# Design review: a nanobody against Salmonella typhi EIIA

The target is the glucose-specific EIIA component of the Salmonella typhi phosphotransferase system. The site mixes exposed phenylalanines and valines with histidines, a lysine and several glutamates. A binder must therefore cover a greasy surface while finding partners for the polar groups it screens from water.

Target sequence: GLFDKLKSLVSDDKKDTGTIEIVAPLSGEIVNIEDVPDVVFAEKIVGDGIAIKPTGNKMVAPVDGTIGKIFETNHAFSIESDSGIELFVHFGIDTVELKGEGFKRIAEEGQRVKVGDPVIEFDLPLLEEKAKSTLTPVVISNMDEIKELIKLSGSVTVGETPVIRIKK

Starting nanobody: AVQLQASGGGFVQPGGSLRLSCAASGFSIVAYTIGWFRQAPGKEREFVSAIEPLEGDTYYADSVKGRFTISRDNSKNTVYLQMNSLRAEDTATYYCAALKGFRSDVTKAEDYDYWGQGTQVTVSS

Co-folded model of the target and the binder:
């Protein structure tokens, strides 16, 4: 009937969106990427996005996709989404200098993941004590493929709350 | 435009050293995986070494481990390949290439988007 036809039209619009949601890879509060104390992130050399001031103890997949790199010291990872978005999540600033202290790798490079699947666990009290900053960039590294990037704000829950919406 | 310029090749005796440079323009090398590949006449291009973006790792083909060292100077937007203890089998044209971001396998030449002109390394007595 007419109701079914209306549902089909709405479903088609939602199904055919270039709109991709990136969910919070860790809990915390969104801050502007420009406020990160590292020029490589603040000037968007790696890519554009947001940062999160963390409050939890885990990093998870922010999209469905494939884990690319997990840094040897387990503080950062990359992921390629099924939609072709390349994301980079880097816990804190200068955290490589902790030589893996405070981080525990859960996922593996090349692993297929879904939103919310665990990637890295971290010890926030230790990292707040020892790291230069815990501000955690979440950036898109293939911005050339992006038509529009919408940055969200506020408090976020790992694996649940959107932080960025993208139109390709 | 994105450009890579490889240089530093030359003739050297076995046991000698050379330092190759890969200077980039049009992008910040710190955000790219930079790989060195080489190709001898009549052979397929083969992986030599790579350095990942940021604080990422370095990688080496087994045939060069312990003899070659890859490094990056962000202030000069340049990657270097220090080649020590050179052997006749290291003779090849050396190419540098760039791949945006990270990959789980940095050794696949087909994944690299930008390629420099080659620089010839000849190791012979």
């Amino acid at each position: 009937g007419l109701f079914d036809k209306l549902k089909s039209l709405v479903s088609d619009d939602k199904k055919d969106t270039g709109t991709i949601e990136i969910v919070a890879p860790l809990s915390g509060e969104i801050v502007n990427i420009e406020d990160v104390p590292d020029v490589v992130f603040a000037e968007k050399i790696v890519g554009d996005g947001i940062a999160i001031k963390p409050t939890g103890n885990k990093m998870v997949a922010p999209v469905d996709g494939t884990i690319g790199k997990i840094f040897e010291t387990n503080h950062a990872f990359s992921i390629e989404s099924d939609s072709g978005i390349e994301l980079f999540v880097h816990f804190g600033i200068d955290t490589v200098e902790l030589k893996g202290e405070g981080f525990k790798r859960i996922a593996e490079e090349g692993q297929r993941v879904k939103v919310g699947d665990p990637v890295i666990e971290f010890d926030l009290p230790l990292l707040e004590e020892k790291a230069k900053s815990t501000l955690t960039p979440v950036v898109i590294s293939n911005m050339d493929e992006i038509k529009e990037l919408i940055k969200l704000s506020g408090s976020v829950t790992v694996g649940e709350t959107p932080v960025i919406r993208i139109k390709k | 435009a994105v450009q890579l310029q490889a240089s530093g090749g030359g003739f050297v005796q076995p046991g000698g050293s050379l330092r190759l440079s890969c200077a980039a323009s049009g992008f910040s090398i710190v955000a790219y995986t930079i790989g060195w590949f080489r190709q001898a006449p009549g052979k397929e291009r083969e992986f030599v070494s790579a350095i990942e973006p940021l604080e990422g790792d370095t990688y080496y083909a087994d045939s060069v481990k312990g003899r070659f060292t890859i490094s990056r100077d962000n202030s000069k937007n340049t990657v270097y390949l220090q080649m020590n203890s050179l052997r006749a089998e290291d003779t090849a044209t050396y190419y540098c290439a760039a791949l945006k971001g990270f990959r789980s396998d940095v050794t696949k030449a087909e994944d690299y988007d930008y390629w420099g002109q080659g620089t010839q390394v000849t190791v012979s007595s």

All structures and outcomes here are computed rather than measured, with each swap's effect inferred from how a predicted interface scores. Numbering is sequential along each chain and follows no antibody scheme. Every swap is in the nanobody and is made on the template, the best design so far.

At the start, binder Leu54 and Phe102 lie against target Phe71 and Phe88, while binder Glu55 hydrogen-bonds to target His75 and His90. The binder's Glu52, Asp57 and Tyr59 surround target Lys69, and its Arg103 pairs with target Glu86.

## 1. Ser104→Val, Asp105→Glu, Thr107→Ser, Glu110→Ser

This CDR3 variant ranks far worse, and the starting design remains the template. Of the replaced residues, only Ser104 reaches the target, grazing its Gly68. The variant cannot be placed reliably, and the old contacts do not explain so large a loss.

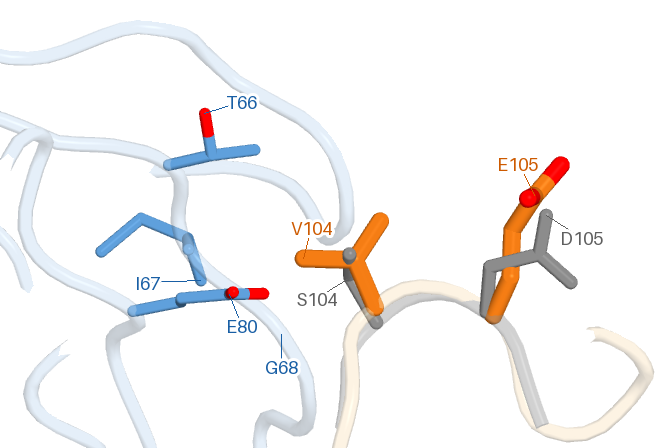
Ser104→Val and Asp105→Glu near target Thr66, Ile67, Gly68 and Glu80, with the old binder overlaid on the new pose, old side chains gray, new ones orange and target residues blue. Here and below, any dashes link polar atoms that lie close in one sampled model; a bond that most other predictions lack is treated as absent in the text.

## 2. Asp57→Asn, Lys100→Arg

These swaps are predicted to diminish binding greatly and are dropped. In the template, Asp57 of CDR2 forms a salt bridge with target Lys69, and Lys100 of CDR3 hydrogen-bonds to the backbone of target Ser141. Neutral asparagine cannot keep the charge pair, a plausible cause, but the new pose is uncertain and arginine may share the blame.

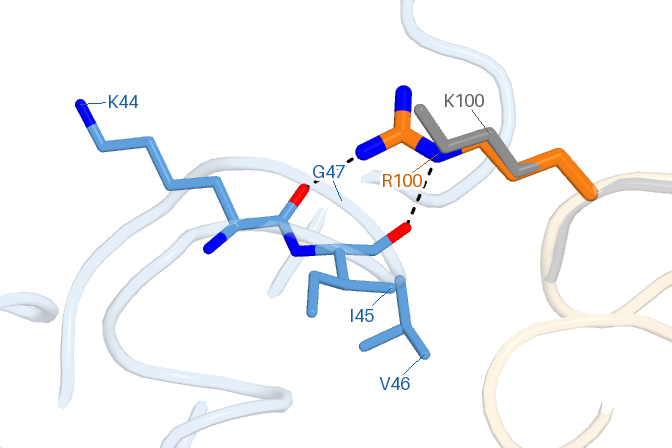
Lys100→Arg near target Lys44, Ile45, Val46 and Gly47, with the old binder overlaid on the new pose.

## 3. Thr33→Val, Glu55→Asp

The pair is far superior by the score and becomes the template. Like the glutamate before it, Asp55 in CDR2 hydrogen-bonds to both target histidines and touches target Phe71 and Val96, but it also rests against His75. Binder Leu54 now reaches target Phe41, and binder Asp57 gains contact with target Phe71 and a hydrogen bond to the target's Glu72 backbone. Binder Glu52 loses its salt bridge.

The shorter acid may let CDR2 settle closer. Position 33 in CDR1 has no stable contact before or after, but valine could help indirectly, so neither swap earns sole credit.

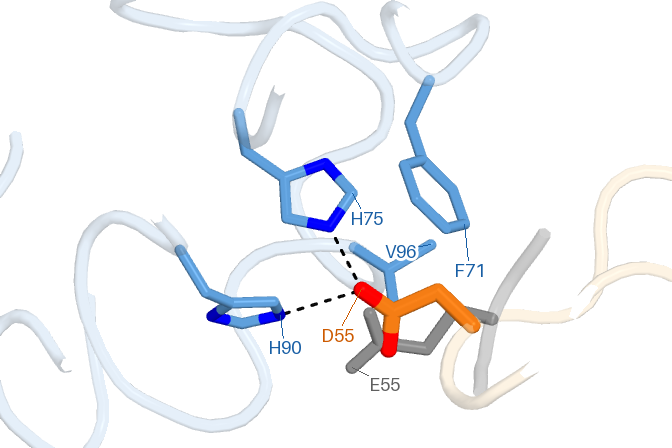
Glu55→Asp with target Phe71, His75, His90 and Val96.

## 4. Glu52→Gln, Phe102→Val

This variant ranks far worse, so the template stands. Gln52 in CDR2 only brushes target Lys69, against which glutamate packs. Val102 in CDR3 keeps target Phe71 and Phe88 but loses Ser78, and its backbone bonds to target Ser141. Despite new contacts from binder Tyr59 and Arg103, CDR2 loses hydrogen bonds to target His90 and Glu72. Removing a broad ring, a charge or both may unseat the neighboring residues.

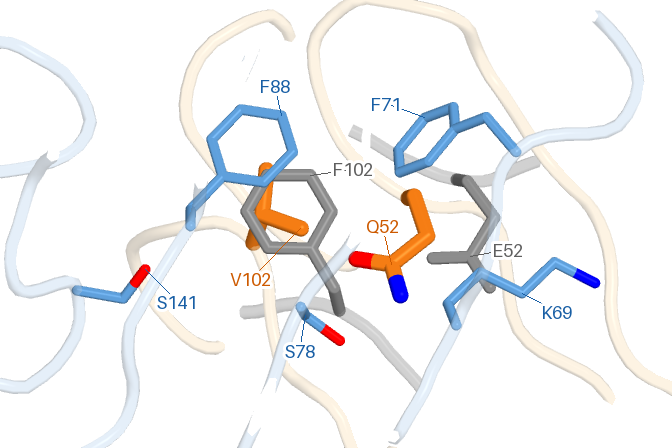
Phe102→Val and Glu52→Gln with target Lys69, Phe71, Ser78, Phe88 and Ser141.

## 5. Ser28→Phe, Ser104→Phe

Together these swaps are predicted to boost binding, and both enter the template. In CDR1, Phe28 packs against target Ile45, which serine hardly reaches. In CDR3, Phe104 extends a contact with target Glu109 across Gly68 and Gly110. Glycines leave backbone exposed, which may suit a flat ring. Binder Lys100 also regains its hydrogen bond to target Ser141. Either ring could supply the benefit.

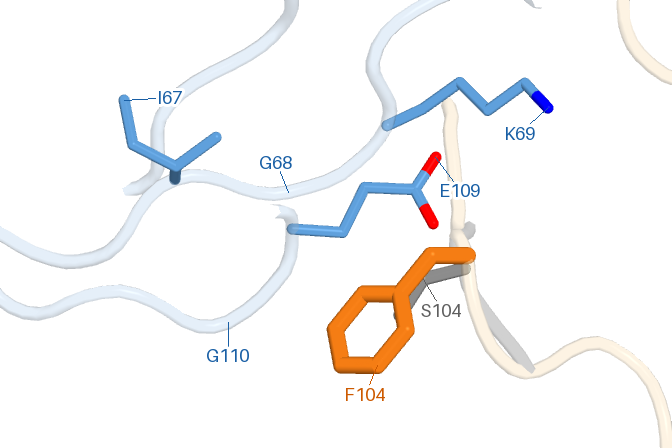
Ser104→Phe with target Ile67, Gly68, Lys69, Glu109 and Gly110.

## 6. Glu52→Asp, Phe102→Trp, Asp105→Glu, Thr107→Ser

By the score this set is far inferior, and it is discarded. Asp52 gains a salt bridge with target Lys69. Trp102 keeps the old ring's contacts, touches that lysine and bonds through its backbone to target Ser78, while binder positions 105 and 107 stay off the interface. However, binder Asp55 loses its packing against target His75 and its hydrogen bond to His90, as in variant 4. The local gains may come at the expense of the fit at the histidines.

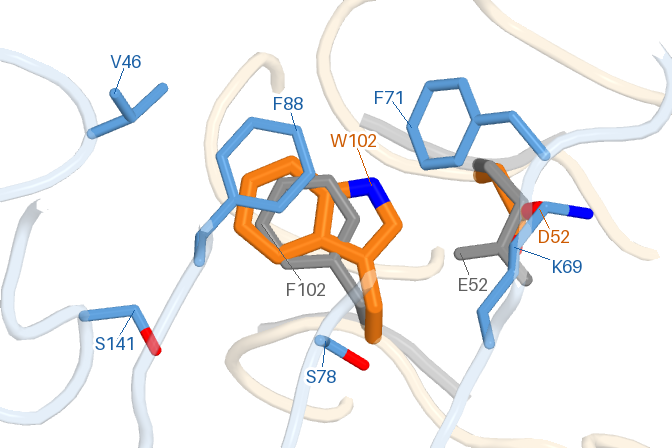
Phe102→Trp and Glu52→Asp with target Val46, Lys69, Phe71, Ser78 and Phe88.

## 7. Ala31→Gly, Asp105→Glu

The variant ranks worse and is not kept. Ala31 in CDR1 rests on target Ile45, whereas glycine merely grazes Val46. Binder position 105 still has no lasting contact. Binder Lys100 loses its bond to target Ser141, and binder Phe102 leaves target Val46. Looser packing may explain the decline, though neither swap is isolated.

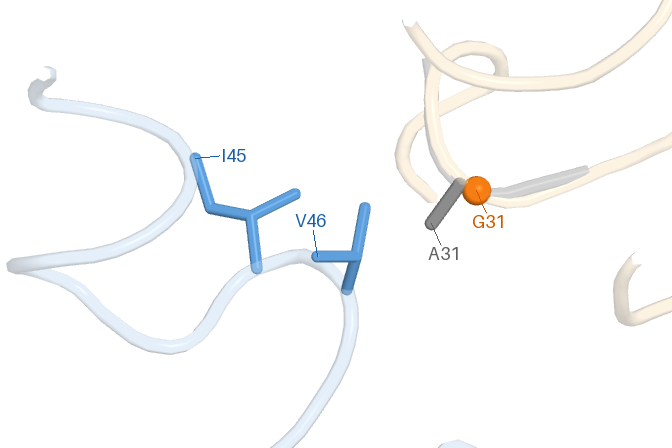
Ala31→Gly with target Ile45 and Val46.

## 8. Ala109→Pro, Glu110→Ser

Predicted binding is essentially unchanged, and the template stays. Neither CDR3 position engages the target before or after. The bond from binder Lys100 to target Ser141 disappears again, suggesting that it matters little.

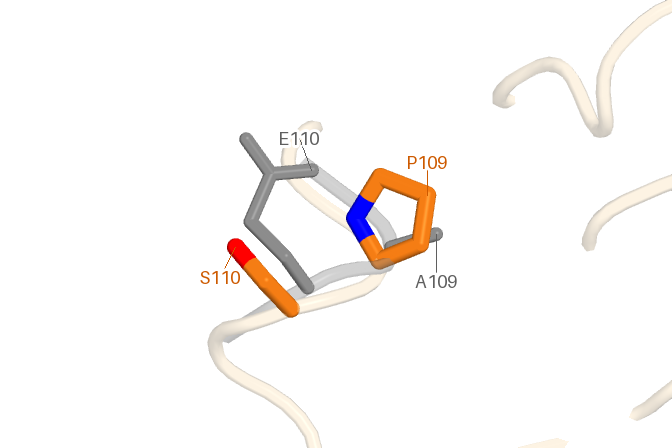
Ala109→Pro and Glu110→Ser, with no target residue near enough to draw.

## 9. Ala31→Gly, Pro53→Gly, Glu110→Ser, Asp113→Gln

This combination ranks slightly better and becomes the template. Gly31 again gives up target Ile45, Gly53 in CDR2 loses proline's faint touch on target Phe71, and binder positions 110 and 113 make no stable contact. Binder Leu54 leaves target Val40 and Phe41, and binder Lys100 loses its hydrogen bond. In exchange, binder Phe102 gains a backbone hydrogen bond to target Ser78 and contact with Ser141.

Added flexibility may let the loops readjust. Since Gly31 also appears in variant 7, it is evidently tolerable in some company but not shown to help.

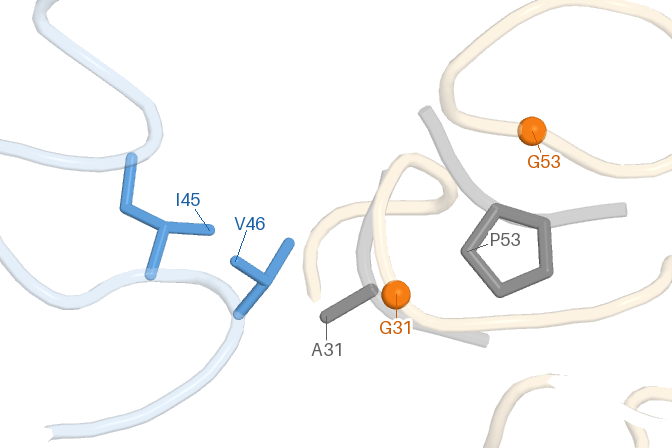
Ala31→Gly and Pro53→Gly with target Ile45 and Val46.

## 10. Asp55→Glu, Phe104→Tyr

The result is about level with the template, which is retained. Glu55 keeps the aspartate's partners, including both target histidines. Tyr104 keeps the ring's contacts and adds target Lys69, while binder Lys100 gains a salt bridge to target Asp144. Either acid appears to serve at position 55 here, which cautions against crediting variant 3 to side-chain length alone.

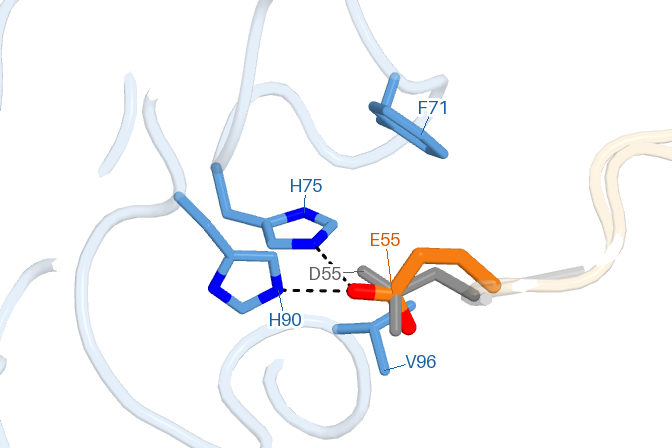
Asp55→Glu with target Phe71, His75, His90 and Val96.

## 11. Leu54→Ile, Phe102→Tyr

These swaps are predicted to diminish binding sharply and are rejected. Both original residues touch target Phe88, and binder Phe102 also covers target Val46, Phe71 and Ser141. No dependable pose emerges for the variant. Branching near the backbone or burying a hydroxyl may fit this hydrophobic patch poorly.

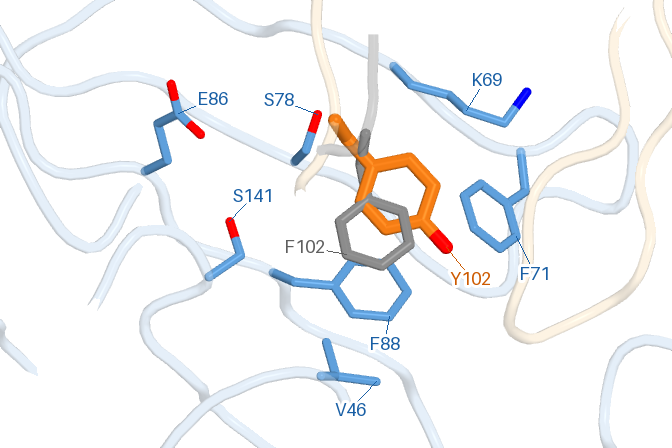
Phe102→Tyr with target Val46, Phe71, Ser78, Glu86, Phe88 and Ser141.

## 12. Asp55→Ile, Tyr59→Arg, Gly101→His, Arg103→Asp

Far inferior by the score, this variant leaves the template in place. Its placement is uncertain, so only the old contacts offer clues. Isoleucine cannot reproduce the hydrogen bonds to the target histidines, and arginine replaces a partner of target Lys69 with a like charge. Binder Gly101 and Arg103 both skim target Glu86, where added bulk or an acid may be unwelcome.

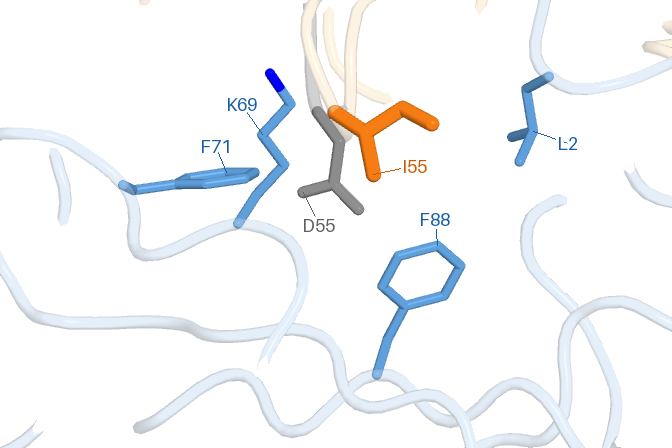
Asp55→Ile near target Leu2, Lys69, Phe71 and Phe88, with the old binder overlaid on the new pose.

## 13. Leu54→Gln, Asp55→Tyr

This CDR2 pair ranks far worse and is set aside. Polar glutamine replaces the leucine on target Phe88, and a bulky ring replaces the acid at the target histidines. Either could be damaging, but the modelled complex is too uncertain to say which.

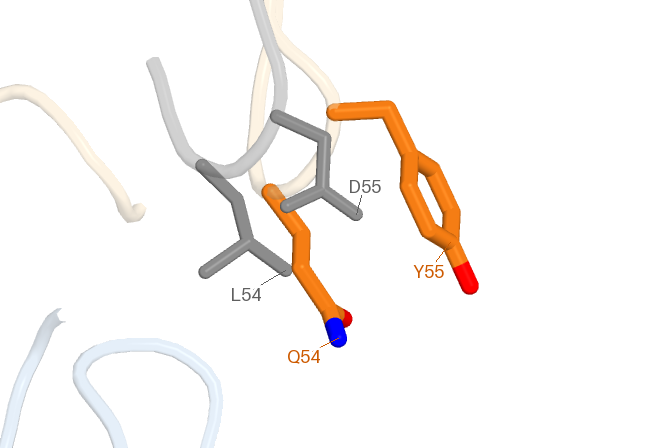
Asp55→Tyr and Leu54→Gln, with the old binder overlaid on the new pose and no target residue near enough to draw.

## 14. Glu52→Ile, Asp55→Glu, Asp57→Val, Lys100→Tyr

Predicted binding falls steeply, and the template is unchanged. In it, Glu52 touches target Phe71, Lys100 grazes target Ser141, and Asp57 pairs with target Lys69 while bonding to the Glu72 backbone. The variant has no reliable pose. Because Glu55 is tolerated in variant 10, suspicion falls on the other swaps, particularly the loss of Asp57, which echoes variant 2.

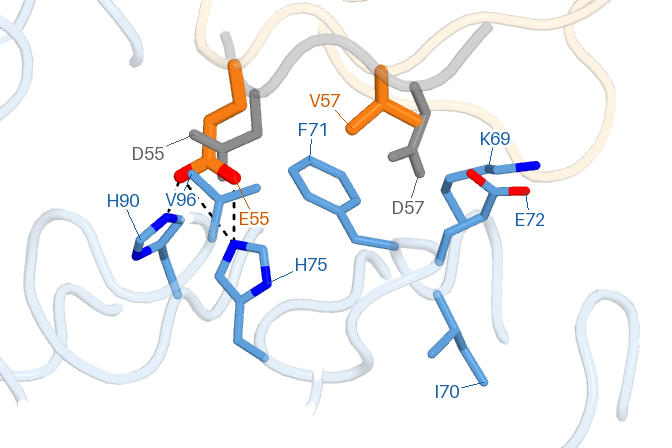
Asp55→Glu and Asp57→Val with target Lys69, Phe71, Glu72, His75, His90 and Val96.

## What this target wants

The best design is variant 9, which ranks far better than the start and has a confidently predicted interface. It carries Ser28→Phe, Ala31→Gly, Thr33→Val, Pro53→Gly, Glu55→Asp, Ser104→Phe, Glu110→Ser and Asp113→Gln.

Final nanobody: AVQLQASGGGFVQPGGSLRLSCAASGFFIVGYVIGWFRQAPGKEREFVSAIEGLDGDTYYADSVKGRFTISRDNSKNTVYLQMNSLRAEDTATYYCAALKGFRFDVTKASDYQYWGQGTQVTVSS

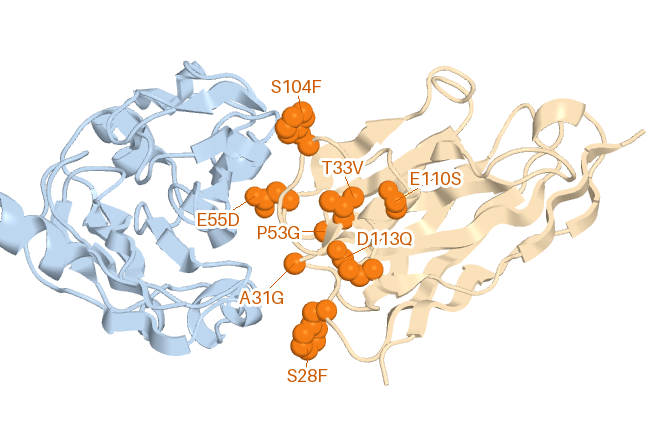
The final complex, with the target pale blue, the binder pale orange and side chains that differ from the start as orange spheres.

The predictions favor a hydrophobic center, with binder Leu54 on target Phe88 and binder Phe102 across target Val46, Phe71 and Phe88. Beside it, they favor an acid at binder position 55 for target His75 and His90, and binder Asp57 and Tyr59 for target Lys69. At the edges they favor rings: phenylalanine at binder position 28 on target Ile45, and phenylalanine or tyrosine at 104 over target Gly68, Glu109 and Gly110.

They disfavor variants that remove the acid at binder position 55 or 57, or replace Glu52, Leu54 or Phe102, even conservatively. Extra contacts are a poor guide when the fit at the target histidines suffers. Because every variant combines swaps, these preferences for individual positions remain inferences.